# Nanobody mutants against a bacterial arsenate reductase

Target, bacterial arsenate reductase: MSQAKIYYNPRCSKSRATLKLLQEQGVEVETINYLENPPTSEELDNICQGLGIEPIALIRTKEKRFSELGLSISQPLSREKWFEIMIQNPILIERPIVVYQNKVVLGRPPENVLDILK

Starting nanobody, numbered sequentially along the chain: QVQLVESGGALVQPGGSLRLSCAASGFTFRITLVRWYRQAPGKEREWVAGMIVSVEVLSYEDSVKGRFTISRDDARNTVYLQMNSLKPEDTAVYYCNVEARRDYWGQGTQVTVSS

Co-folded model of the target and the binder:
């Protein structure tokens, strides 16, 4: 039985609820506190591809840090630059992210993880 | 001790140019973000330009875009703001801000654009 991976903030209620749902389904879960151990560029690229989104859509653009960096939603940055910004400013990364059997979902709402388990 | 010292502020005619400098010294942590702010009389301090150092991403407030350029000399630990096509509304005290785990501010340098 393969293991799920959750990029997770223990202080985020949706992160906690998503983890709880995975555990209730009997899924082994590797938890990653992305604030302490941010994903690599390759992992972020795989996450964005799995979600079918561009990097900007994985960024919490309402977070104060986004404006502090002088960024805008329409800024024409490469994928690699967006990933590096997220790695160096992990508070910007949307959460929770669940990876299971080559599928990726955002646990917003947490119940989305039930779709990935099918 | 950490110090940021701005210089280069002057009185200049509309359409003129100035280069502001911000000399950084005494930092023990890596500089991650460099920014310029300005404060005109009776107004709140406003962001003007910034650079995310590791990726060299430059950003500008709309009213200065195309006229101002932020840059950095890493060897001299100095940040610059090149200001071209200056307008009277650019008149302000300009402040350097540097992030290295926390924010540090310079004392400001006065720019006056007047005929």
């Amino acid at each position: 039985m393969s293991q799920a991976k959750i990029y997770y903030n223990p202080r985020c209620s949706k992160s906690r609820a998503t983890l709880k749902l995975l555990q209730e389904q009997g899924v082994e879960v590797e938890t990653i506190n992305y604030l302490e151990n941010p994903p690599t560029s390759e992992e972020l690229d795989n996450i964005c591809q799995g979600l079918g989104i561009e990097p900007i859509a994985l960024i919490r653009t309402k977070e104060k840090r986004f404006s502090e960096l002088g960024l805008s939603i329409s800024q024409p940055l490469s994928r690699e630059k967006w990933f590096e910004i997220m790695i160096q400013n992990p508070i910007l990364i949307e959460r929770p992210i669940v990876v299971y059997q080559n599928k990726v979902v955002l646990g917003r709402p947490p119940e989305n993880v039930l779709d990935i388990l099918k | 001790q950490v110090q940021l010292v701005e210089s280069g502020g002057a009185l200049v005619q509309p359409g003129g140019s100035l280069r502001l400098s911000c000399a950084a010294s005494g930092f023990t942590f890596r500089i991650t973000l460099v920014r310029w702010y300005r404060q005109a009389p009776g107004k709140e301090r406003e962001w003007v330009a910034g650079m995310i150092v590791s990726v060299e991403v430059l950003s500008y407030e709309d009213s200065v875009k195309g006229r101002f350029t932020i840059s950095r000399d890493d060897a001299r630990n100095t940040v610059y703001l090149q200001m071209n096509s200056l307008k009277p509304e650019d008149t302000a005290v300009y402040y350097c801000n540097v992030e290295a785990r926390r924010d540090y501010w310079g004392q400001g340098t006065q720019v006056t654009v007047s005929s």

Nothing here was tested at the bench: all structures and all effects on binding are a model's predictions.

## 1. I52L + E99D

The double mutant I52L + E99D was predicted to be severely damaging, and the model could no longer place the nanobody with confidence. In the starting design, I52 in CDR2 rested against the target's hydrophobic L69, L71 and I85, while E99 in CDR3 formed a salt bridge with the target's R65. Both changes looked conservative, but leucine branches at a different carbon than isoleucine, and aspartate reaches one methylene less far than glutamate. Either could have spoiled a close fit. The starting design remained the running best.

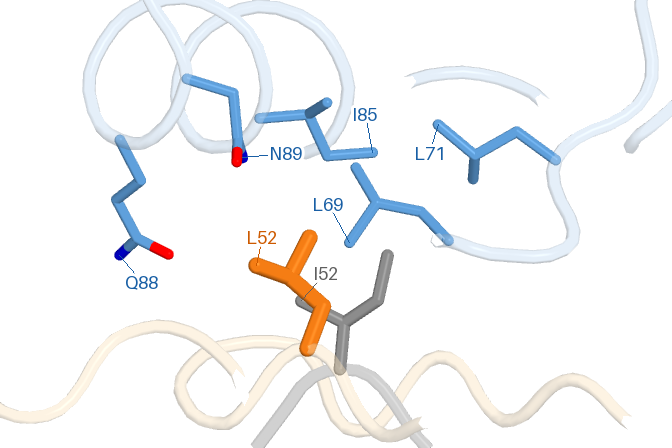
I52L beside target L69, L71 and I85, with the old side chain in gray, the new one in orange and target residues in blue. Throughout, dashed lines are the polar contacts of just the one model drawn; a bond that most other predictions lack is treated as absent in the text.

## 2. S59R + E99Q

Predicted affinity was far lower for S59R + E99Q than for the starting design. The small S59 in CDR2 had sat against the target's loop residue G70, hydrogen bonding to its backbone and to target Q75. Arginine may have been too large for that spot, and glutamine at 99 removed the charge that paired with target R65. No reliable complex emerged, and the blame could not be divided between the changes.

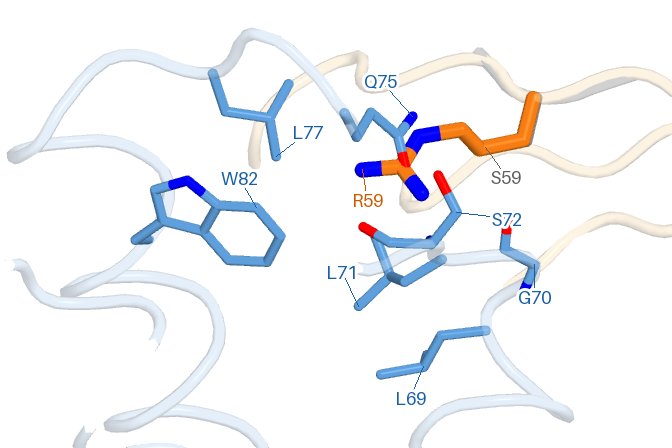
S59R near target G70, L71 and Q75, with the mutant laid onto the earlier design's pose.

## 3. R35M

On its own, R35M was predicted to be very damaging. R35 in CDR1 had donated a hydrogen bond to the backbone of E68, in a target helix. Methionine is also long and flexible, but its side chain has no donor to offer a backbone carbonyl. Losing that polar anchor was a plausible reason why the mutant had no dependable binding pose.

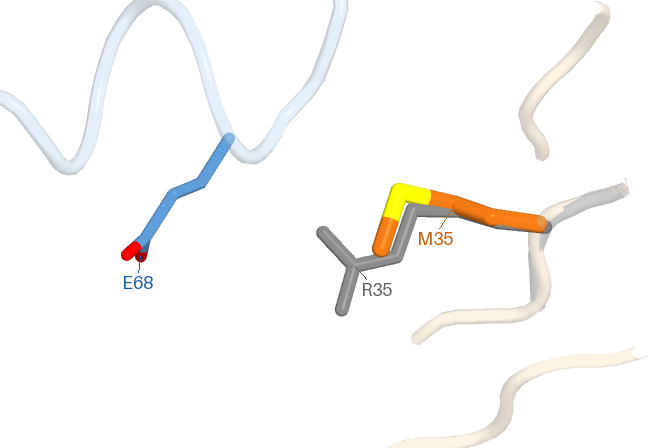
R35M and target E68, with the mutant superimposed on the earlier design's pose.

## 4. L33Y + R35L

Combining L33Y + R35L in CDR1 gave much lower predicted affinity and left the docking uncertain. The nanobody's L33 had made a leucine-to-leucine contact with target L69, and tyrosine brought a larger, rigid ring to that site. Leucine at 35, like methionine, could not hydrogen bond to the backbone of target E68. That loss alone might have been enough, so the mutant said little about the tyrosine.

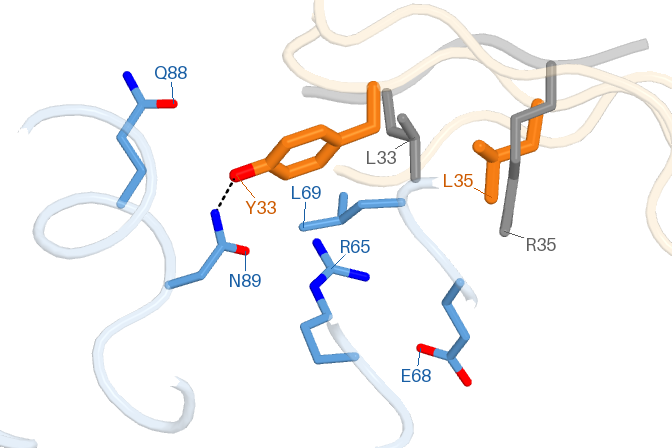
L33Y + R35L with target R65, E68 and L69.

## 5. S54Y + V55W

S54Y + V55W, two neighboring changes in CDR2, was predicted to be strongly damaging. S54 had only grazed the target's Q88. V55 had been more involved, lying against E84 and I85 on a target helix and hydrogen bonding through its backbone to target K81. Two large aromatics may have crowded the loop off this helix, although without a trustworthy pose no specific clash could be identified. The starting design was still the running best.

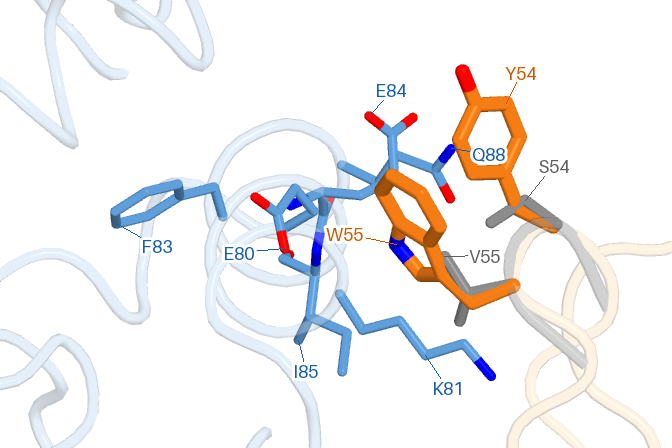
S54Y + V55W laid onto the earlier design's pose, near target K81, E84, I85 and Q88.

## 6. S59T

Predicted affinity rose with S59T, which became the running best. Threonine stayed against target G70, but the hydrogen bonds that serine had made to the G70 backbone and to target Q75 were both absent. The contacts therefore did not explain the gain. Threonine's extra methyl might have fitted the exposed glycine more snugly, or its β-branching might have steadied the nanobody's strand.

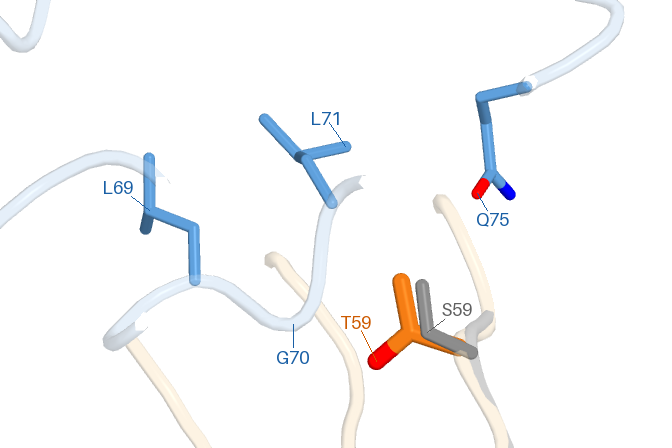
S59T next to target L69, G70, L71 and Q75.

## 7. R35H

Added to the S59T design, R35H was predicted to be highly damaging. The arginine had still been hydrogen bonding to the backbone of target E68, and with histidine the model found no convincing complex. Histidine can donate a hydrogen bond, but it is shorter and mostly uncharged at neutral pH. Taken with the methionine and leucine mutants, this suggested that the site needed arginine's reach or charge as well as a donor.

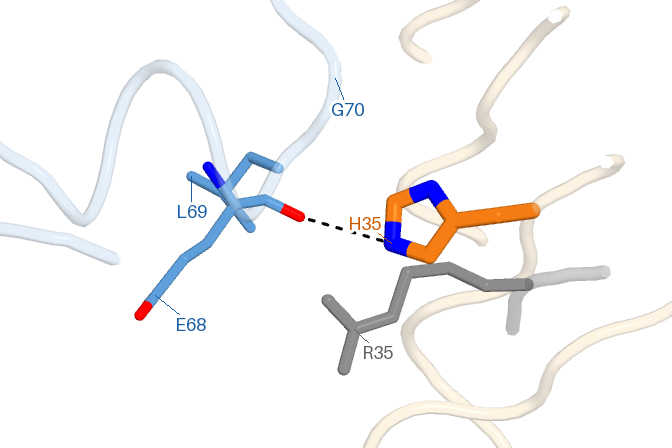
R35H alongside target E68, L69 and G70.

## 8. L33M

L33M had lower predicted affinity than the running best and was dropped. Methionine preserved the contact with target L69, but the nanobody's R35 now lay close to the target's R65, putting two positive charges together. That repulsion may have contributed. A flexible, unbranched side chain may also have matched L69 less well than leucine did.

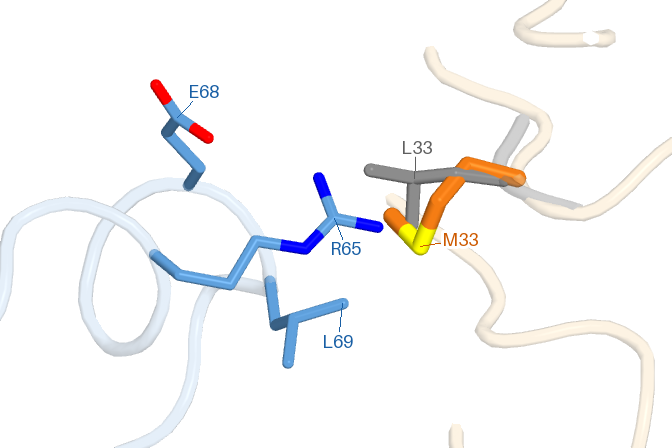
L33M facing target R65, E68 and L69.

## 9. E99L

The single change E99L was predicted to be severely damaging. It replaced the carboxylate that paired with target R65 by a hydrocarbon, and the model lost confidence in the binding pose. This was the first mutant to alter position 99 alone, and it pointed to the salt bridge as a key contact. The earlier double mutants fitted that reading, since aspartate shortened the side chain and glutamine neutralized it.

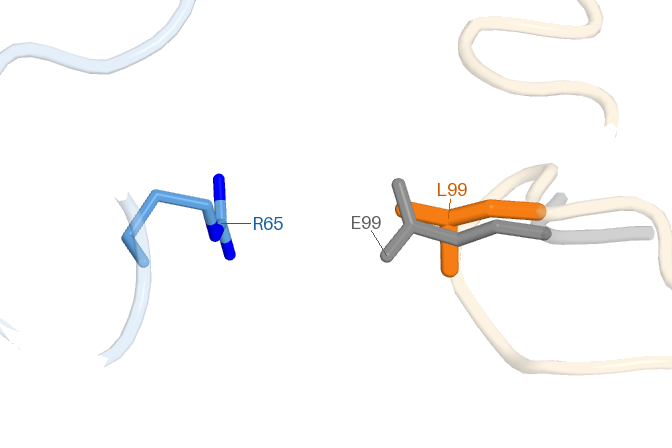
E99L opposite target R65.

## 10. L33W

With L33W, predicted affinity fell far below that of the running best. Leucine had fitted against target L69, whereas the tryptophan mutant could not be docked reliably. Tryptophan is hydrophobic too, so the likely problem was the size and flat shape of its ring system against the target helix.

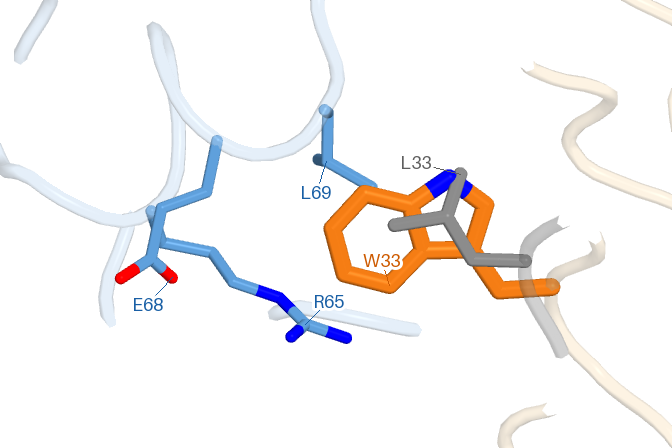
L33W with target R65, E68 and L69 nearby.

## 11. I52E

I52E was predicted to be very damaging. In the running best, I52 lay against the target's L69 and L71. Glutamate would have pushed a carboxylate into this greasy patch, giving up its water without gaining a charged partner from either leucine. That cost probably explained why no credible complex was found.

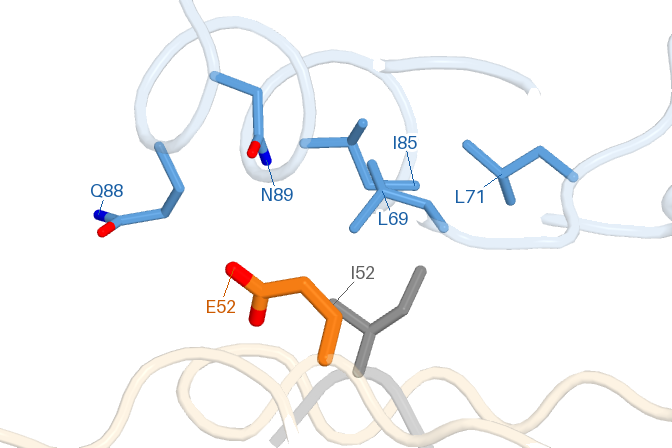
I52E near target L69, L71 and I85.

## 12. V55Y + E99Q

The pair V55Y + E99Q gave far lower predicted affinity and no well-defined pose. Tyrosine replaced the compact valine that sat on target E84 and I85, and glutamine removed the salt bridge to target R65. Since E99L alone had been so costly, neutralizing position 99 could have accounted for the whole result. The aromatic at 55 remained a suspect without being isolated.

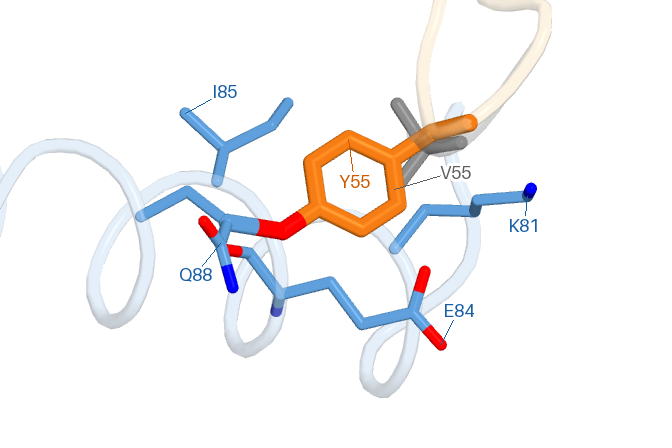
V55Y by target K81, E84, I85 and Q88.

## 13. L33D

L33D was predicted to be strongly damaging, and the nanobody's placement became uncertain. Aspartate took away the hydrophobic partner of target L69 and introduced a negative charge near target E68. With larger, more flexible and charged replacements all faring worse, position 33 appeared to prefer a medium-sized, branched hydrocarbon. The S59T design stayed the running best.

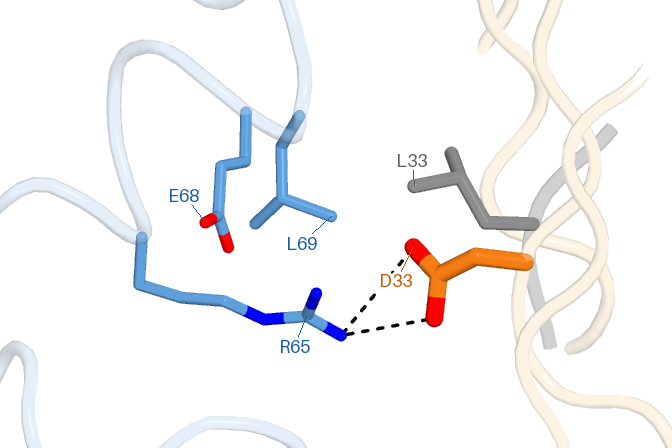
L33D near target R65, E68 and L69.

## 14. V55P

V55P was predicted to be advantageous and joined S59T in the running best. Proline kept valine's contacts with target E84 and I85 and also pressed against target K81. The backbone hydrogen bond from position 55 to K81 disappeared, but the neighboring nanobody residue E56 made one in its place. The compact ring may have fitted the helix better while holding CDR2 in a suitable turn. The gain came even though the nanobody's E99 now sat near the like-charged target E68.

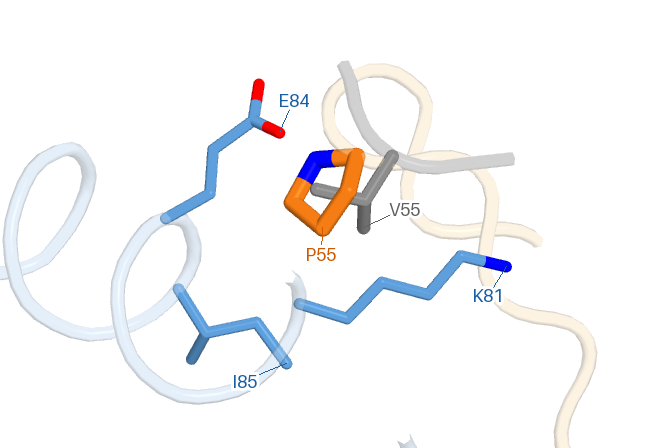
V55P against target K81, E84 and I85.

## 15. S54K + L58F

Predicted affinity was higher with S54K + L58F, and both CDR2 changes were carried forward. Serine at 54 had scarcely reached target E84 and Q88, while lysine lay against both. Its long side chain could cover more of the helix, and its positive charge may have suited the acidic E84, although no salt bridge was seen. At 58, a hydrogen bond from the leucine's backbone to target Q75 was lost, and phenylalanine only brushed that residue. The contacts made lysine the likelier contributor, but the changes were not tested separately.

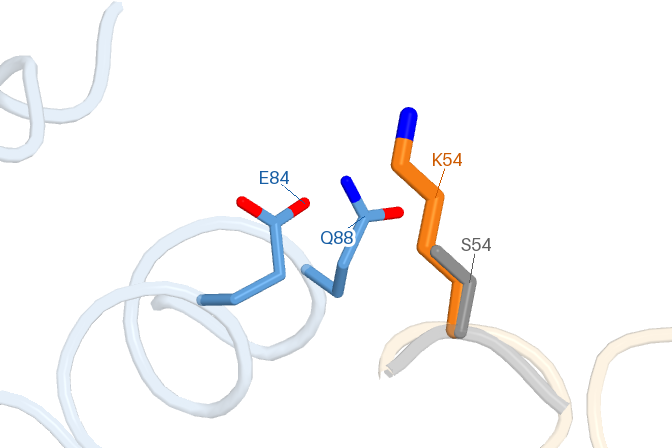
S54K with target E84 and Q88.

## 16. F58N

F58N was predicted to be tolerated, with about the same affinity as the running best, which kept its phenylalanine. Both residues made only marginal contact with target Q75. That a large aromatic could be exchanged for a small polar amide with so little effect suggested that this side chain contributed little to the interface.

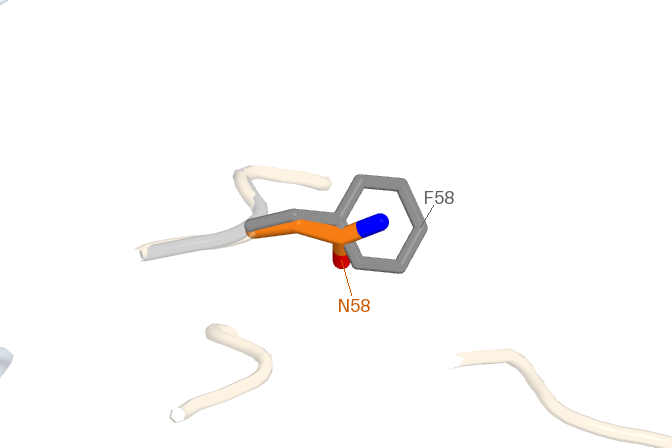
F58N, with no target residue close enough to be drawn.

## 17. I52V

Shortening the side chain with I52V lowered predicted affinity, so isoleucine was retained. Valine still touched target L69 but no longer reached target L71. It has the same β-branching and hydrophobic character as isoleucine, so the missing carbon probably left the patch less well filled.

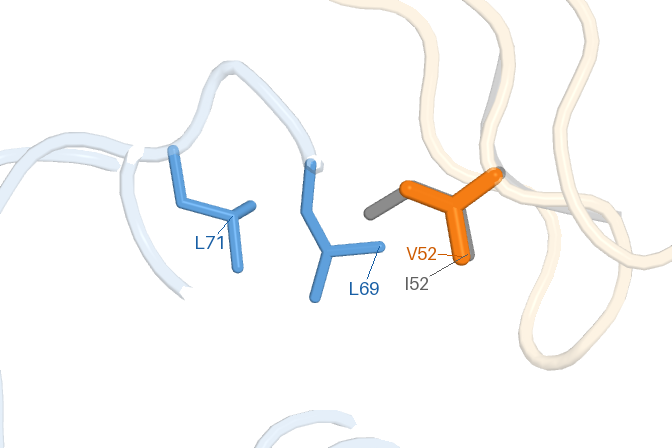
I52V beside target L69 and L71.

## 18. I52L + K54L

I52L + K54L was predicted to be damaging relative to the running best and was not kept. Leucine at 52 held on to target L69 but traded target L71 for I85, echoing the loss of L71 with valine. Leucine at 54 touched target E84 and Q88 as lysine had, but offered those polar residues no charge or hydrogen-bonding group. Either change, or both, could have caused the drop.

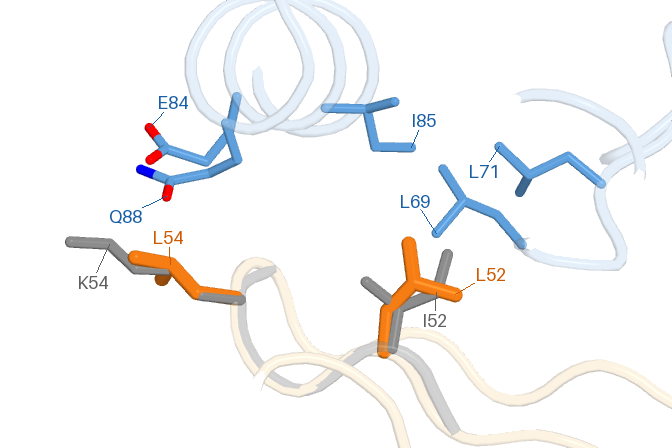
I52L + K54L among target L69, L71, E84, I85 and Q88.

## The best design and what the target wants

The best design overall was mutant 15, carrying S54K + V55P + L58F + S59T. Its predicted affinity was far higher than that of the starting nanobody, and its interface was modelled with confidence.

Final nanobody: QVQLVESGGALVQPGGSLRLSCAASGFTFRITLVRWYRQAPGKEREWVAGMIVKPEVFTYEDSVKGRFTISRDDARNTVYLQMNSLKPEDTAVYYCNVEARRDYWGQGTQVTVSS

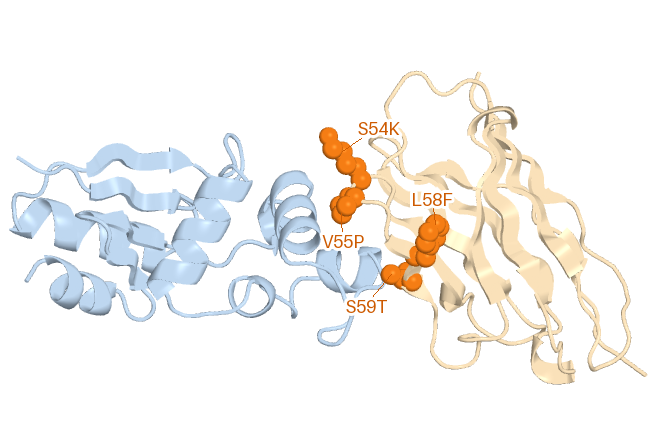
The whole final complex, with the target in pale blue, the nanobody in pale orange and the side chains that differ from the start as orange spheres.

The predictions favored a closely fitted hydrophobic center: leucine at nanobody position 33 against target L69, and isoleucine at 52 spanning target L69 and L71. Beside it, they favored glutamate at 99 to pair with target R65. Arginine at 35 was also worth keeping, as every mutant replacing it fared much worse, although its hydrogen bond to target E68 was not among the final design's contacts.

Along the target helix bearing K81, E84, I85 and Q88, the model preferred a compact proline at 55, with the E56 backbone bonding to K81. Lysine at 54 appeared to suit E84 and Q88, though it was never isolated. Against target G70, threonine at 59 was preferred to serine, while position 58 accepted either phenylalanine or asparagine. The nanobody's R30 hydrogen bonded to target Q88, framework W47 rested on target G70, and V57 touched target L77, but these three were never varied.

The predictions argued against burying an acid at 33 or 52, putting a bulky ring at 33, trimming the side chain at 52, or removing the charge at 35 or 99. Aromatics at 54 and 55 and arginine at 59 appeared only in damaging double mutants, so the case against them was weaker.